# Antibody substitutions against 8-oxo-dGTP diphosphatase

The target is 8-oxo-dGTP diphosphatase from the Terrabacteria group.

Target sequence: MKAINVVGAVIQNEQGEILCALRSSTMSMPNLWEFPGGKIKEGEAPEEALVREIQEELGCRLQVGELVANIVHEYPTIKVRLLTYHAKIIEGEPKALEHAELRWVSKDHLTSIEWAPADLPTVARVVE

Starting antibody Fv, numbered sequentially along each chain: VH: QVQLVQSGAEVKKPGSSVKVSCKASGYTFTDSTINWVRQAPGQGLEYLGIIIVKLDDKNYNEKFKGRVTITADKSTSTAYMELSSLRSEDTAVYYCARHPLFLKSPGENSEVWGQGTMVTVSS VL: DVVMTQSPLSLPVTLGQPASISCRSSQSLVDEFNAGLVYWFQQRPGQSPRRLIYQTSNRASGVPDRFSGSGSGTDFTLKISRVEAEDVGVYYCMQRFVSPYTFGQGTKLEIK

In silico complex, binder last:
């Protein structure tokens, strides 16, 4: 069974809004919302991976905070561990370099959009 | 009240084109997708494609070999589906369906389907 | 394209009894980060389809709690705990994991 480790960023601004990213029409599960992030490379700490992925996807520099969730998804041929972290942008403005759209969403409205399934447990923790 | 109203039934000859309209009301047109689905008489549902209205971002079922074109007119809150090079097997009811990208209230009756447009292709 | 195969295609059910509809995909609906997205629709006679279940197991607003969905990978199920007369119609699964989205052939539910 393959194992993959993935990071995701719960990015919050000064108004307490959360940055949500819309998957593009060419991705699998198109037109669903997700937290930006990606795979952890061999030898890379989770926080390092998150800073790198956010620079690649959004073009900004991230300060990584506390863990939000550590979630294991087991599928027939693959096991995925998703580590999500609170985070802030400390330099730059986020740009949709890979996503169809970026949107700042208040916590009260996070459950009003359709999320990629893997992110639902993190959303639940954020809106608690 | 969220509503999708489609254009009326059409009878077409093989080789021609049809353009079905889908007029939206009761919500912010750019805050959702419009999906197109068809159903041949007595048959199941077949997906044609989608548009993310705000972004003009489109994705089509490749089965139609580029015969389908989906557009949206933001000024009139109307989506369109055009199917060209019509064949008899294109005879179907064509539906538009709205899926919100942004809900004002959790998950209720936000998915809305148009009433359907019968397109008959016969010689 | 992903083929969605429903079973059974015809489902006569005694009023008040449970019903179960299976939907199998031709490929696993999993990528590196997410698992498959299967949606269930109901089409009553003479009506437009309506969504019952989104993302495998979530009931759409206004859908009675006797409807439930489950599954993963290639195998997905819609269950009705107690069939009522209003449940007559055709049920479709749909995958939204890869474009183009594809439907199963439909399962016609009838009261026997």
């Amino acid at each position: 069974m393959k194992a993959i480790n993935v990071v995701g960023a719960v990015i919050q601004n000064e108004q307490g809004e959360i940055l949500c990213a819309l998957r593009s029409s060419t991705m699998s599960m198109p037109n669903l919302w997700e937290f930006p992030g990606g795979k952890i490379k061999e030898g890379e700490a989770p926080e390092e991976a998150l800073v790198r992925e956010i620079q690649e996807e959004l073009g900004c520099r991230l300060q990584v905070g506390e863990l939000v969730a550590n979630i294991v998804h087991e599928y027939p041929t693959i096991k995925v561990r998703l580590l999500t972290y609170h985070a802030k942008i400390i330099e730059g403005e986020p740009k949709a370099l890979e996503h169809a759209e970026l949107r700042w969403v208040s916590k009260d409205h996070l459950t009003s959009i359709e999320w990629a399934p893997a992110d639902l447990p993190t959303v639940a923790r954020v809106v608690e | 009240q969220v509503q999708l109203v489609q254009s009326g039934a059409e009878v077409k000859k093989p080789g021609s084109s049809v353009k079905v309209s889908c007029k939206a009301s009761g919500y912010t047109f750019t805050d959702s997708t419009i999906n197109w689905v068809r159903q041949a008489p007595g048959q199941g549902l077949e997906y044609l494609g989608i548009i993310i209205v705000k972004l003009d971002d489109k994705n089509y079922n490749e089965k139609f070999k580029g015969r389908v074109t989906i557009t949206a007119d933001k000024s009139t809150s109307t989506a369109y589906m055009e199917l060209s090079s019509l064949r008899s097997e294109d005879t179907a009811v064509y539906y538009c369906a709205r899926h919100p990208l942004f809900l004002k209230s959790p998950g209720e009756n936000s998915e809305v389907w148009g009433q359907g447009t019968m397109v008959t292709v016969s010689s | 394209d992903v083929v969605m195969t429903q079973s059974p295609l015809s489902l006569p059910v005694t009023l008040g009894q449970p019903a179960s509809i299976s939907c199998r995909s031709s490929q696993s609906l999993v990528d590196e980060f997410n698992a498959g997205l299967v949606y269930w629709f109901q089409q009553r006679p003479g009506q437009s389809p309506r969504r019952l279940i989104y993302q495998t197991s979530n009931r759409a607003s206004g859908v009675p709690d006797r409807f439930s969905g489950s599954g993963s990978g290639t195998d997905f199920t819609l269950k009705i705990s107690r069939v009522e007369a209003e449940d007559v119609g055709v049920y479709y699964c749909m995958q939204r994991f890869v474009s183009p989205y594809t439907f199963g052939q439909g399962t016609k539910l009838e009261i026997k």

All structures and binding effects described here are computed predictions, and none has been measured.

## Light-chain L37V and Y39H

Problem: Light-chain L37 rests against target M29, L32 and P117, while light-chain Y39 hydrogen-bonds to target E114. What happens with valine and histidine in their places?

Solution: Predicted affinity decreases, so the starting design stays. The mutant cannot be placed reliably, but the shorter side chains may fail to reach their partners.

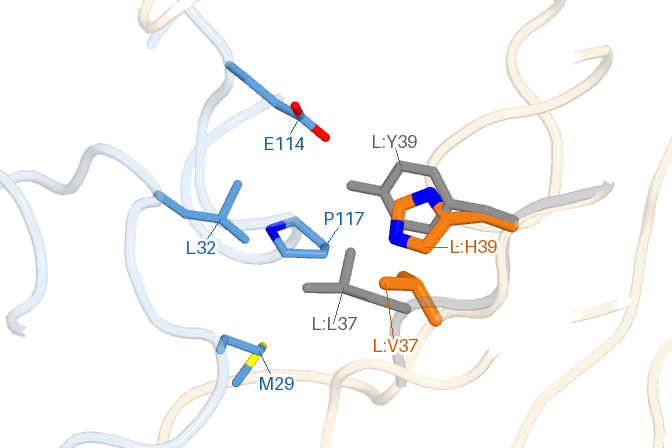
Light-chain L37V and Y39H overlaid on the earlier pose, with old side chains gray, new ones orange, and target M29, L32, E114 and P117 blue. In every panel, a dashed line is a polar contact in that particular model; the description keeps to bonds found in a majority of the models.

## Light-chain R96V

Problem: Light-chain R96 forms a salt bridge with target E114 and a hydrogen bond to the target's N31 backbone. How does valine compare?

Solution: The predicted effect is negative, and the substitution is dropped. No dependable structure emerges; a branched, nonpolar side chain may be ill suited to these polar neighbours.

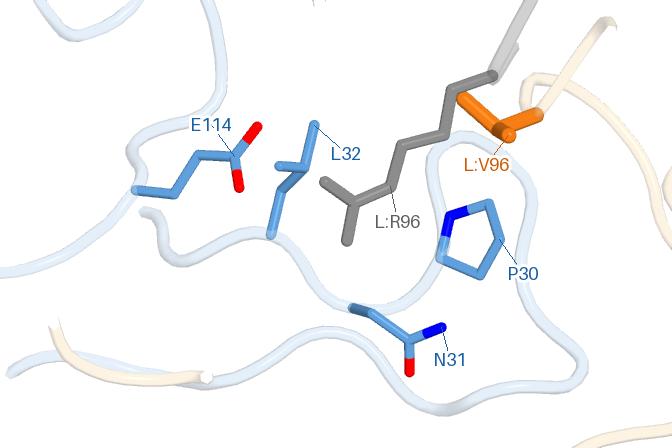
Light-chain R96V beside target P30, N31, L32 and E114.

## Light-chain A35P

Problem: Light-chain A35, in CDR-L1, lies against target Y75. What does proline do here?

Solution: It is predicted to weaken binding, so alanine stays. The new contacts are uncertain, but proline restricts the backbone and removes its amide hydrogen, which could disturb the loop.

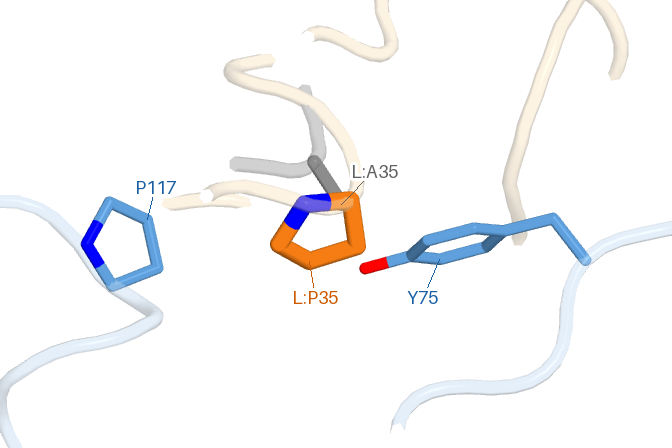
Light-chain A35P near target Y75 and P117.

## Light-chain F33L

Problem: Light-chain F33, also in CDR-L1, contacts target V6 and K39. How does leucine fare?

Solution: The mutant is predicted to bind more tightly and becomes the best design so far. Leucine touches target V6, L82 and A118, and its backbone hydrogen-bonds to target Y75. Light-chain R96 also gains a hydrogen bond to the target's P30 backbone. Leucine may settle into this hydrophobic patch more comfortably than phenylalanine, though no single contact clearly accounts for the gain.

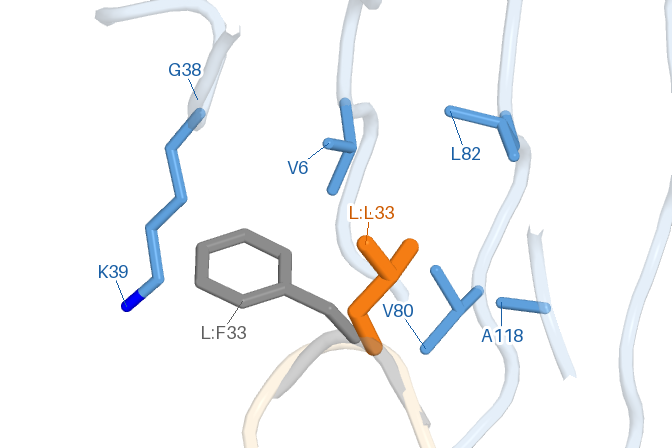
Light-chain F33L among target V6, K39, L82 and A118.

## Heavy-chain D31W, L103K and P106S

Problem: In the heavy chain, D31 forms a salt bridge with target R103, L103 leans on target S112, and P106 grazes that serine. What follows when they become tryptophan, lysine and serine?

Solution: Predicted affinity decreases sharply, and none is kept. The model gives no trustworthy arrangement. Losing the charge pair is one plausible cause, inseparable here from the two CDR-H3 substitutions.

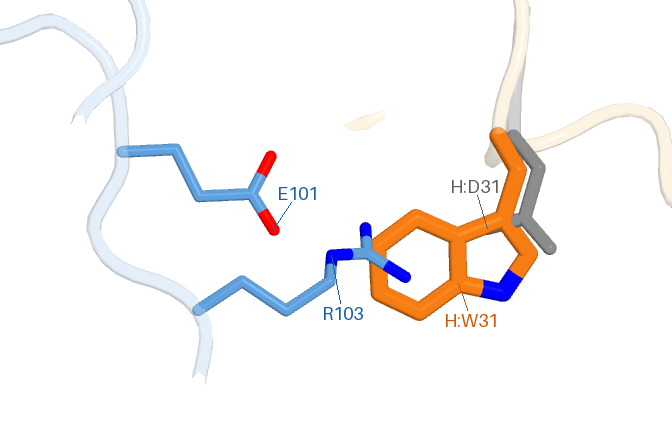
Heavy-chain D31W overlaid on the earlier pose, with target E101 and R103.

## Light-chain N34W, F97Y and Y101V

Problem: Light-chain N34 touches target M29, P117 and A118, hydrogen-bonding to the A118 backbone. Light-chain F97 meets target M29 through packing and a backbone hydrogen bond, and light-chain Y101 covers target P30. What do tryptophan, tyrosine and valine do together?

Solution: The predicted effect is strongly negative, and the mutant is set aside. Its placement is unresolved. Tryptophan might crowd the site, or valine might leave target P30 uncovered.

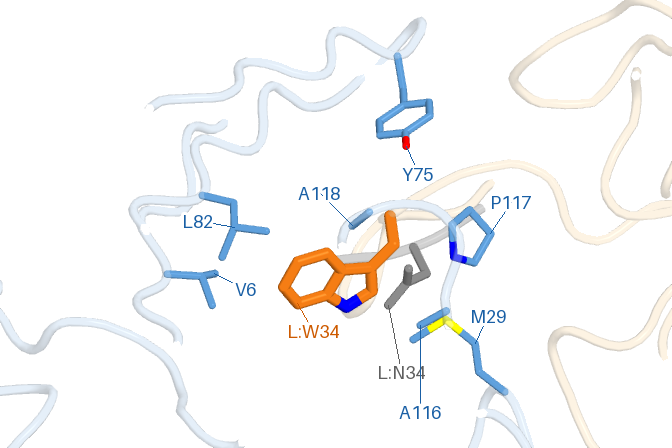
Light-chain N34W with target M29, Y75, P117 and A118.

## Heavy-chain F102D with light-chain Y39H and F97M

Problem: Heavy-chain F102 lies against target R103 and V105. Light-chain Y39 hydrogen-bonds to target E114, and light-chain F97 holds target M29. How do aspartate, histidine and methionine compare?

Solution: This mutant is predicted to bind far more weakly and is discarded. Without a reliable structure, one guess is that aspartate sacrifices the ring's nonpolar packing. Light-chain Y39H has now appeared in two unfavorable mutants, though never alone.

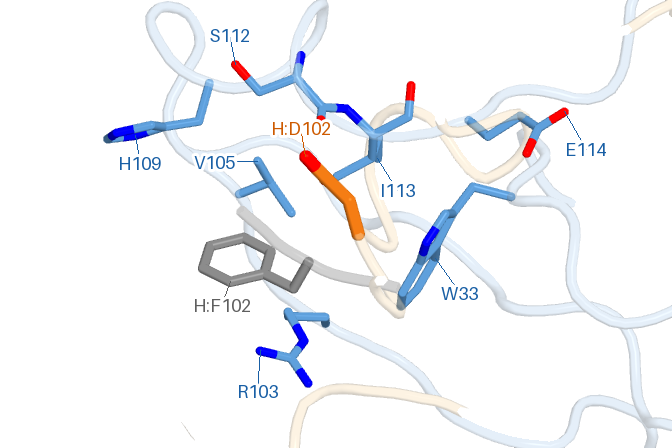
Heavy-chain F102D overlaid on the earlier pose, near target W33, R103, V105 and I113.

## Heavy-chain I50K and I52S with light-chain V30I

Problem: Heavy-chain I50 brushes target N31, heavy-chain I52 sits firmly against it, and light-chain V30 contacts target Y75. What is the effect of lysine, serine and isoleucine?

Solution: Together they are predicted to weaken binding and are not retained. The contacts cannot be assigned with confidence. Burying a lysine charge or losing nonpolar bulk in CDR-H2 could be responsible.

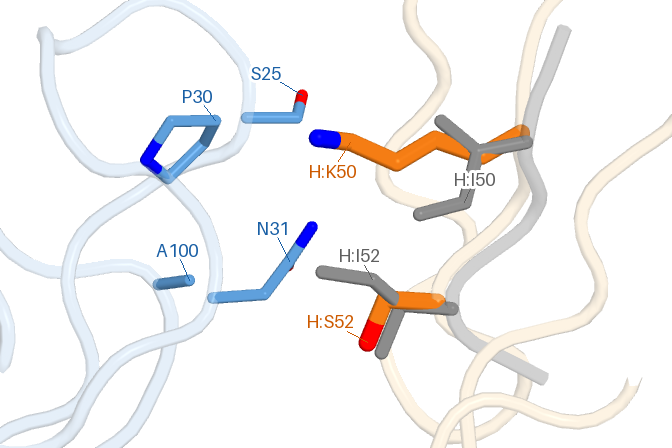
Heavy-chain I50K and I52S beside target S25, P30, N31 and A100.

## Heavy-chain T33S, L55R and L103P

Problem: In the heavy chain, T33 just reaches target N31, L55 rests on target A100, and L103 contacts target S112. What happens with serine, arginine and proline?

Solution: Predicted affinity increases greatly, and all three join the best design so far. Serine hydrogen-bonds to target N31, arginine hydrogen-bonds to the backbone of target A96 and A100, and proline only skims target S112 and I113. Heavy-chain I52 gains packing against target S25 and A100, although some contacts elsewhere disappear. The new hydrogen bonds may anchor the heavy chain while proline stiffens CDR-H3, but the credit cannot be divided.

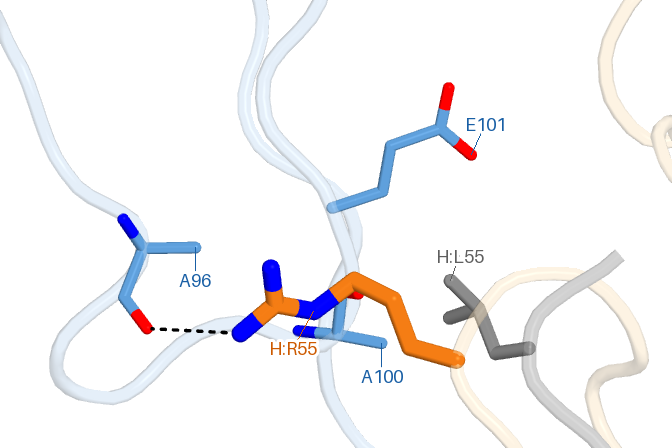
Heavy-chain L55R with target A96, A100 and E101.

## Heavy-chain R55I and F102W with light-chain L37E

Problem: Heavy-chain R55 bonds to the target backbone at A96 and A100, and heavy-chain F102 touches target R103, V105 and I113. Light-chain L37 meets target M29, L32 and P117. How do isoleucine, tryptophan and glutamate fare?

Solution: They are predicted to weaken binding greatly, so none carries forward. Isoleucine touches target A100 without the hydrogen bonds, tryptophan loses target V105, and glutamate keeps only target P117. Lost backbone bonds and a charge beside a hydrophobic patch are both plausible costs.

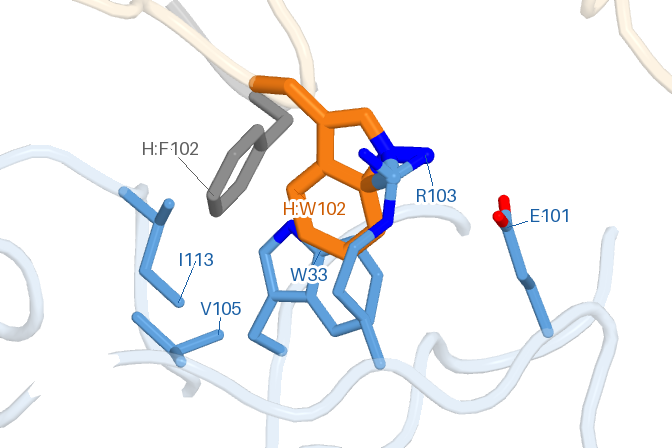
Heavy-chain F102W among target W33, R103, V105 and I113.

## Heavy-chain I50L with light-chain R96N

Problem: Heavy-chain I50 lightly touches target S25 and N31. Light-chain R96 pairs with target E114 and hydrogen-bonds to the target backbone at P30 and N31. What do leucine and asparagine change?

Solution: The predicted effect is positive, making this the best design so far. Leucine packs against target S25, and asparagine forms a backbone-to-backbone hydrogen bond with target M29. Heavy-chain H99 gains contact with target N31, and light-chain D31 regains a hydrogen bond to target S28. A closer fit along this target loop may outweigh the lost salt bridge, though neither substitution is tested alone.

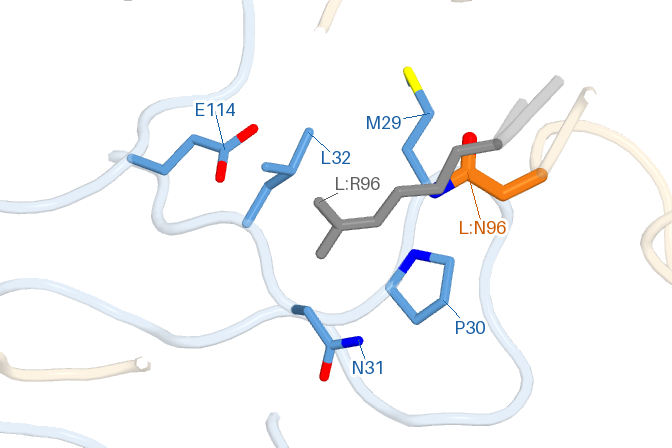
Light-chain R96N beside target M29, P30, N31 and E114.

## Heavy-chain S33H

Problem: Heavy-chain S33, in CDR-H1, hydrogen-bonds to target N31. How does histidine compare?

Solution: Predicted affinity decreases, and serine stays. Histidine presses against target P30 and N31 without that bond, while heavy-chain N59 loses its hydrogen bond to target S25 and its packing against target T26. The larger ring probably shifts the fit along this loop.

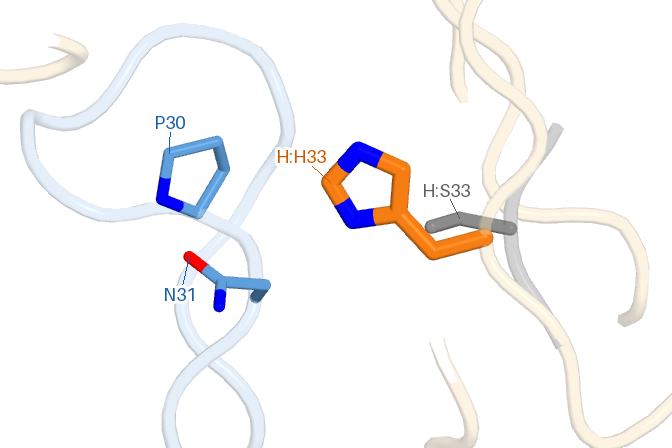
Heavy-chain S33H with target P30 and N31.

## Light-chain N34Y

Problem: Light-chain N34 touches target M29 and hydrogen-bonds to the target's A118 backbone. What does tyrosine do?

Solution: Predicted affinity is about the same, so asparagine remains. Tyrosine hydrogen-bonds to target R23 and E34 and contacts target R23, M29 and A116. However, the A118 bond disappears, and light-chain L33 loses its contacts with target Y75, L82 and A118. Gains and losses appear to cancel.

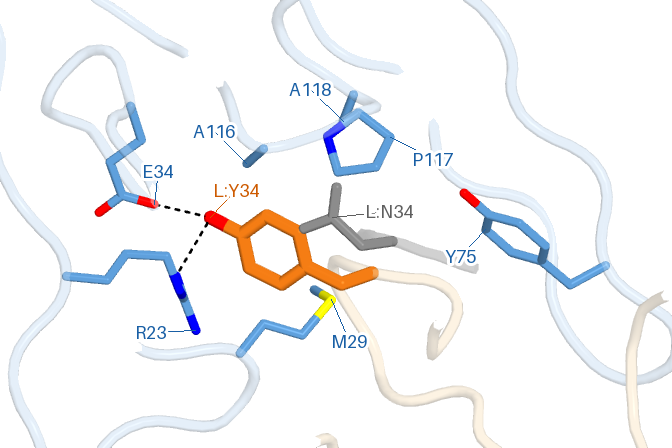
Light-chain N34Y among target R23, M29, E34, A116 and A118.

## Heavy-chain K54H, H99T and F102L

Problem: Heavy-chain K54 forms a salt bridge with target E101, close to the like charge of target R103. Heavy-chain H99 touches target N31 and hydrogen-bonds to target E114, while heavy-chain F102 contacts target R103, V105, H109 and I113. What follows from histidine, threonine and leucine?

Solution: The mutant is predicted to bind much more weakly and is dropped. Histidine replaces the salt bridge with a hydrogen bond, threonine loses target E114, and leucine reaches only target W33 and R103. Reduced charge pairing and packing probably outweigh any relief from repulsion.

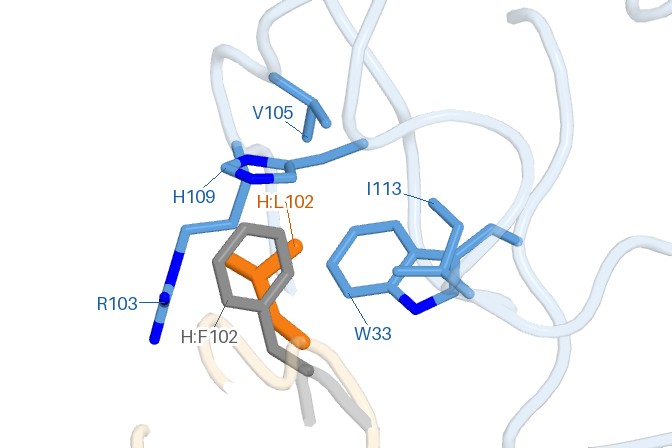
Heavy-chain F102L with target W33, R103, V105, H109 and I113.

## Heavy-chain L50I with light-chain L33Y

Problem: Heavy-chain L50 rests on target S25. Light-chain L33 touches target V6, L82 and A118, and its backbone bonds to target Y75. What happens with isoleucine and tyrosine?

Solution: The predicted effect is roughly neutral, leaving the best design so far unchanged. Isoleucine only grazes target S25 and N31, and tyrosine retains just target V6. The contacts do not explain why these losses cost so little.

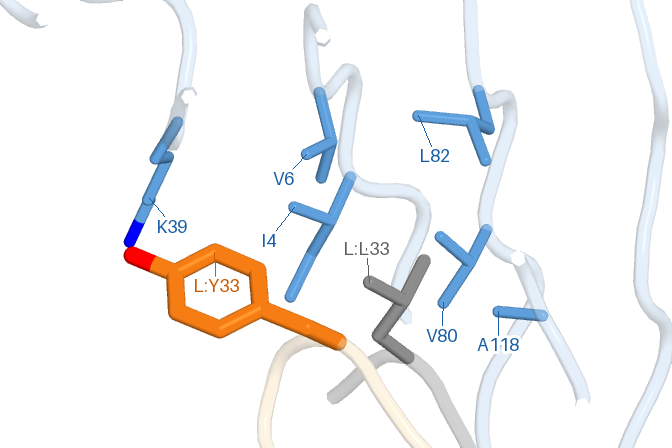
Light-chain L33Y near target V6, K39, L82 and A118.

## What this target wants from a binder

The best design overall carries heavy-chain T33S, I50L, L55R and L103P with light-chain F33L and R96N. It is predicted to bind far more tightly than the start, with a confidently modelled interface.

Final sequence: VH: QVQLVQSGAEVKKPGSSVKVSCKASGYTFTDSSINWVRQAPGQGLEYLGLIIVKRDDKNYNEKFKGRVTITADKSTSTAYMELSSLRSEDTAVYYCARHPLFPKSPGENSEVWGQGTMVTVSS VL: DVVMTQSPLSLPVTLGQPASISCRSSQSLVDELNAGLVYWFQQRPGQSPRRLIYQTSNRASGVPDRFSGSGSGTDFTLKISRVEAEDVGVYYCMQNFVSPYTFGQGTKLEIK

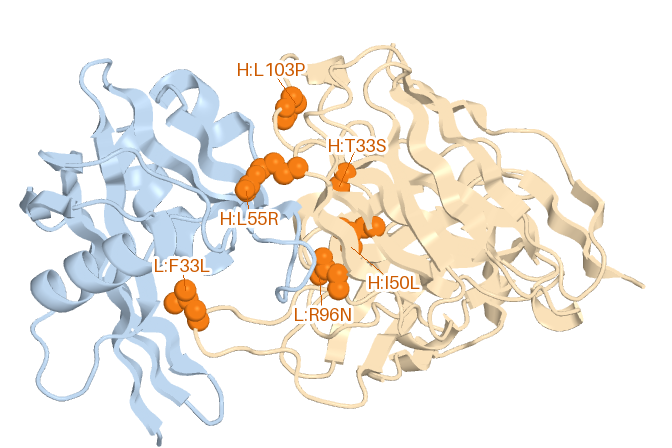
The final complex, with the target pale blue, the binder pale orange, and side chains that differ from the start as orange spheres.

In the heavy chain, the predictions favor a small hydrogen-bonding residue at 33 facing target N31, aliphatic residues at 50 and 52 beside target S25, and arginine at 55 reaching the target backbone around A100. They also favor proline at 103, phenylalanine at 102 against target V105 and I113, and keeping heavy-chain D31, K54 and H99 opposite target R103, E101 and E114, respectively. Most of these preferences rest on combined substitutions.

In the light chain, they favor leucine over phenylalanine at 33 near target V6, alanine at 35 against target Y75, and leucine at 37 against target M29 and P117. Asparagine suits position 96, at least alongside heavy-chain L50, and position 34 accepts asparagine or tyrosine. The aromatic residues at 39, 97 and 101 seem worth keeping.

The predictions argue against histidine at heavy-chain 33, proline at light-chain 35 and valine at light-chain 96. Less directly, they discourage new charges at the packing positions heavy-chain 50 and 102 and light-chain 37.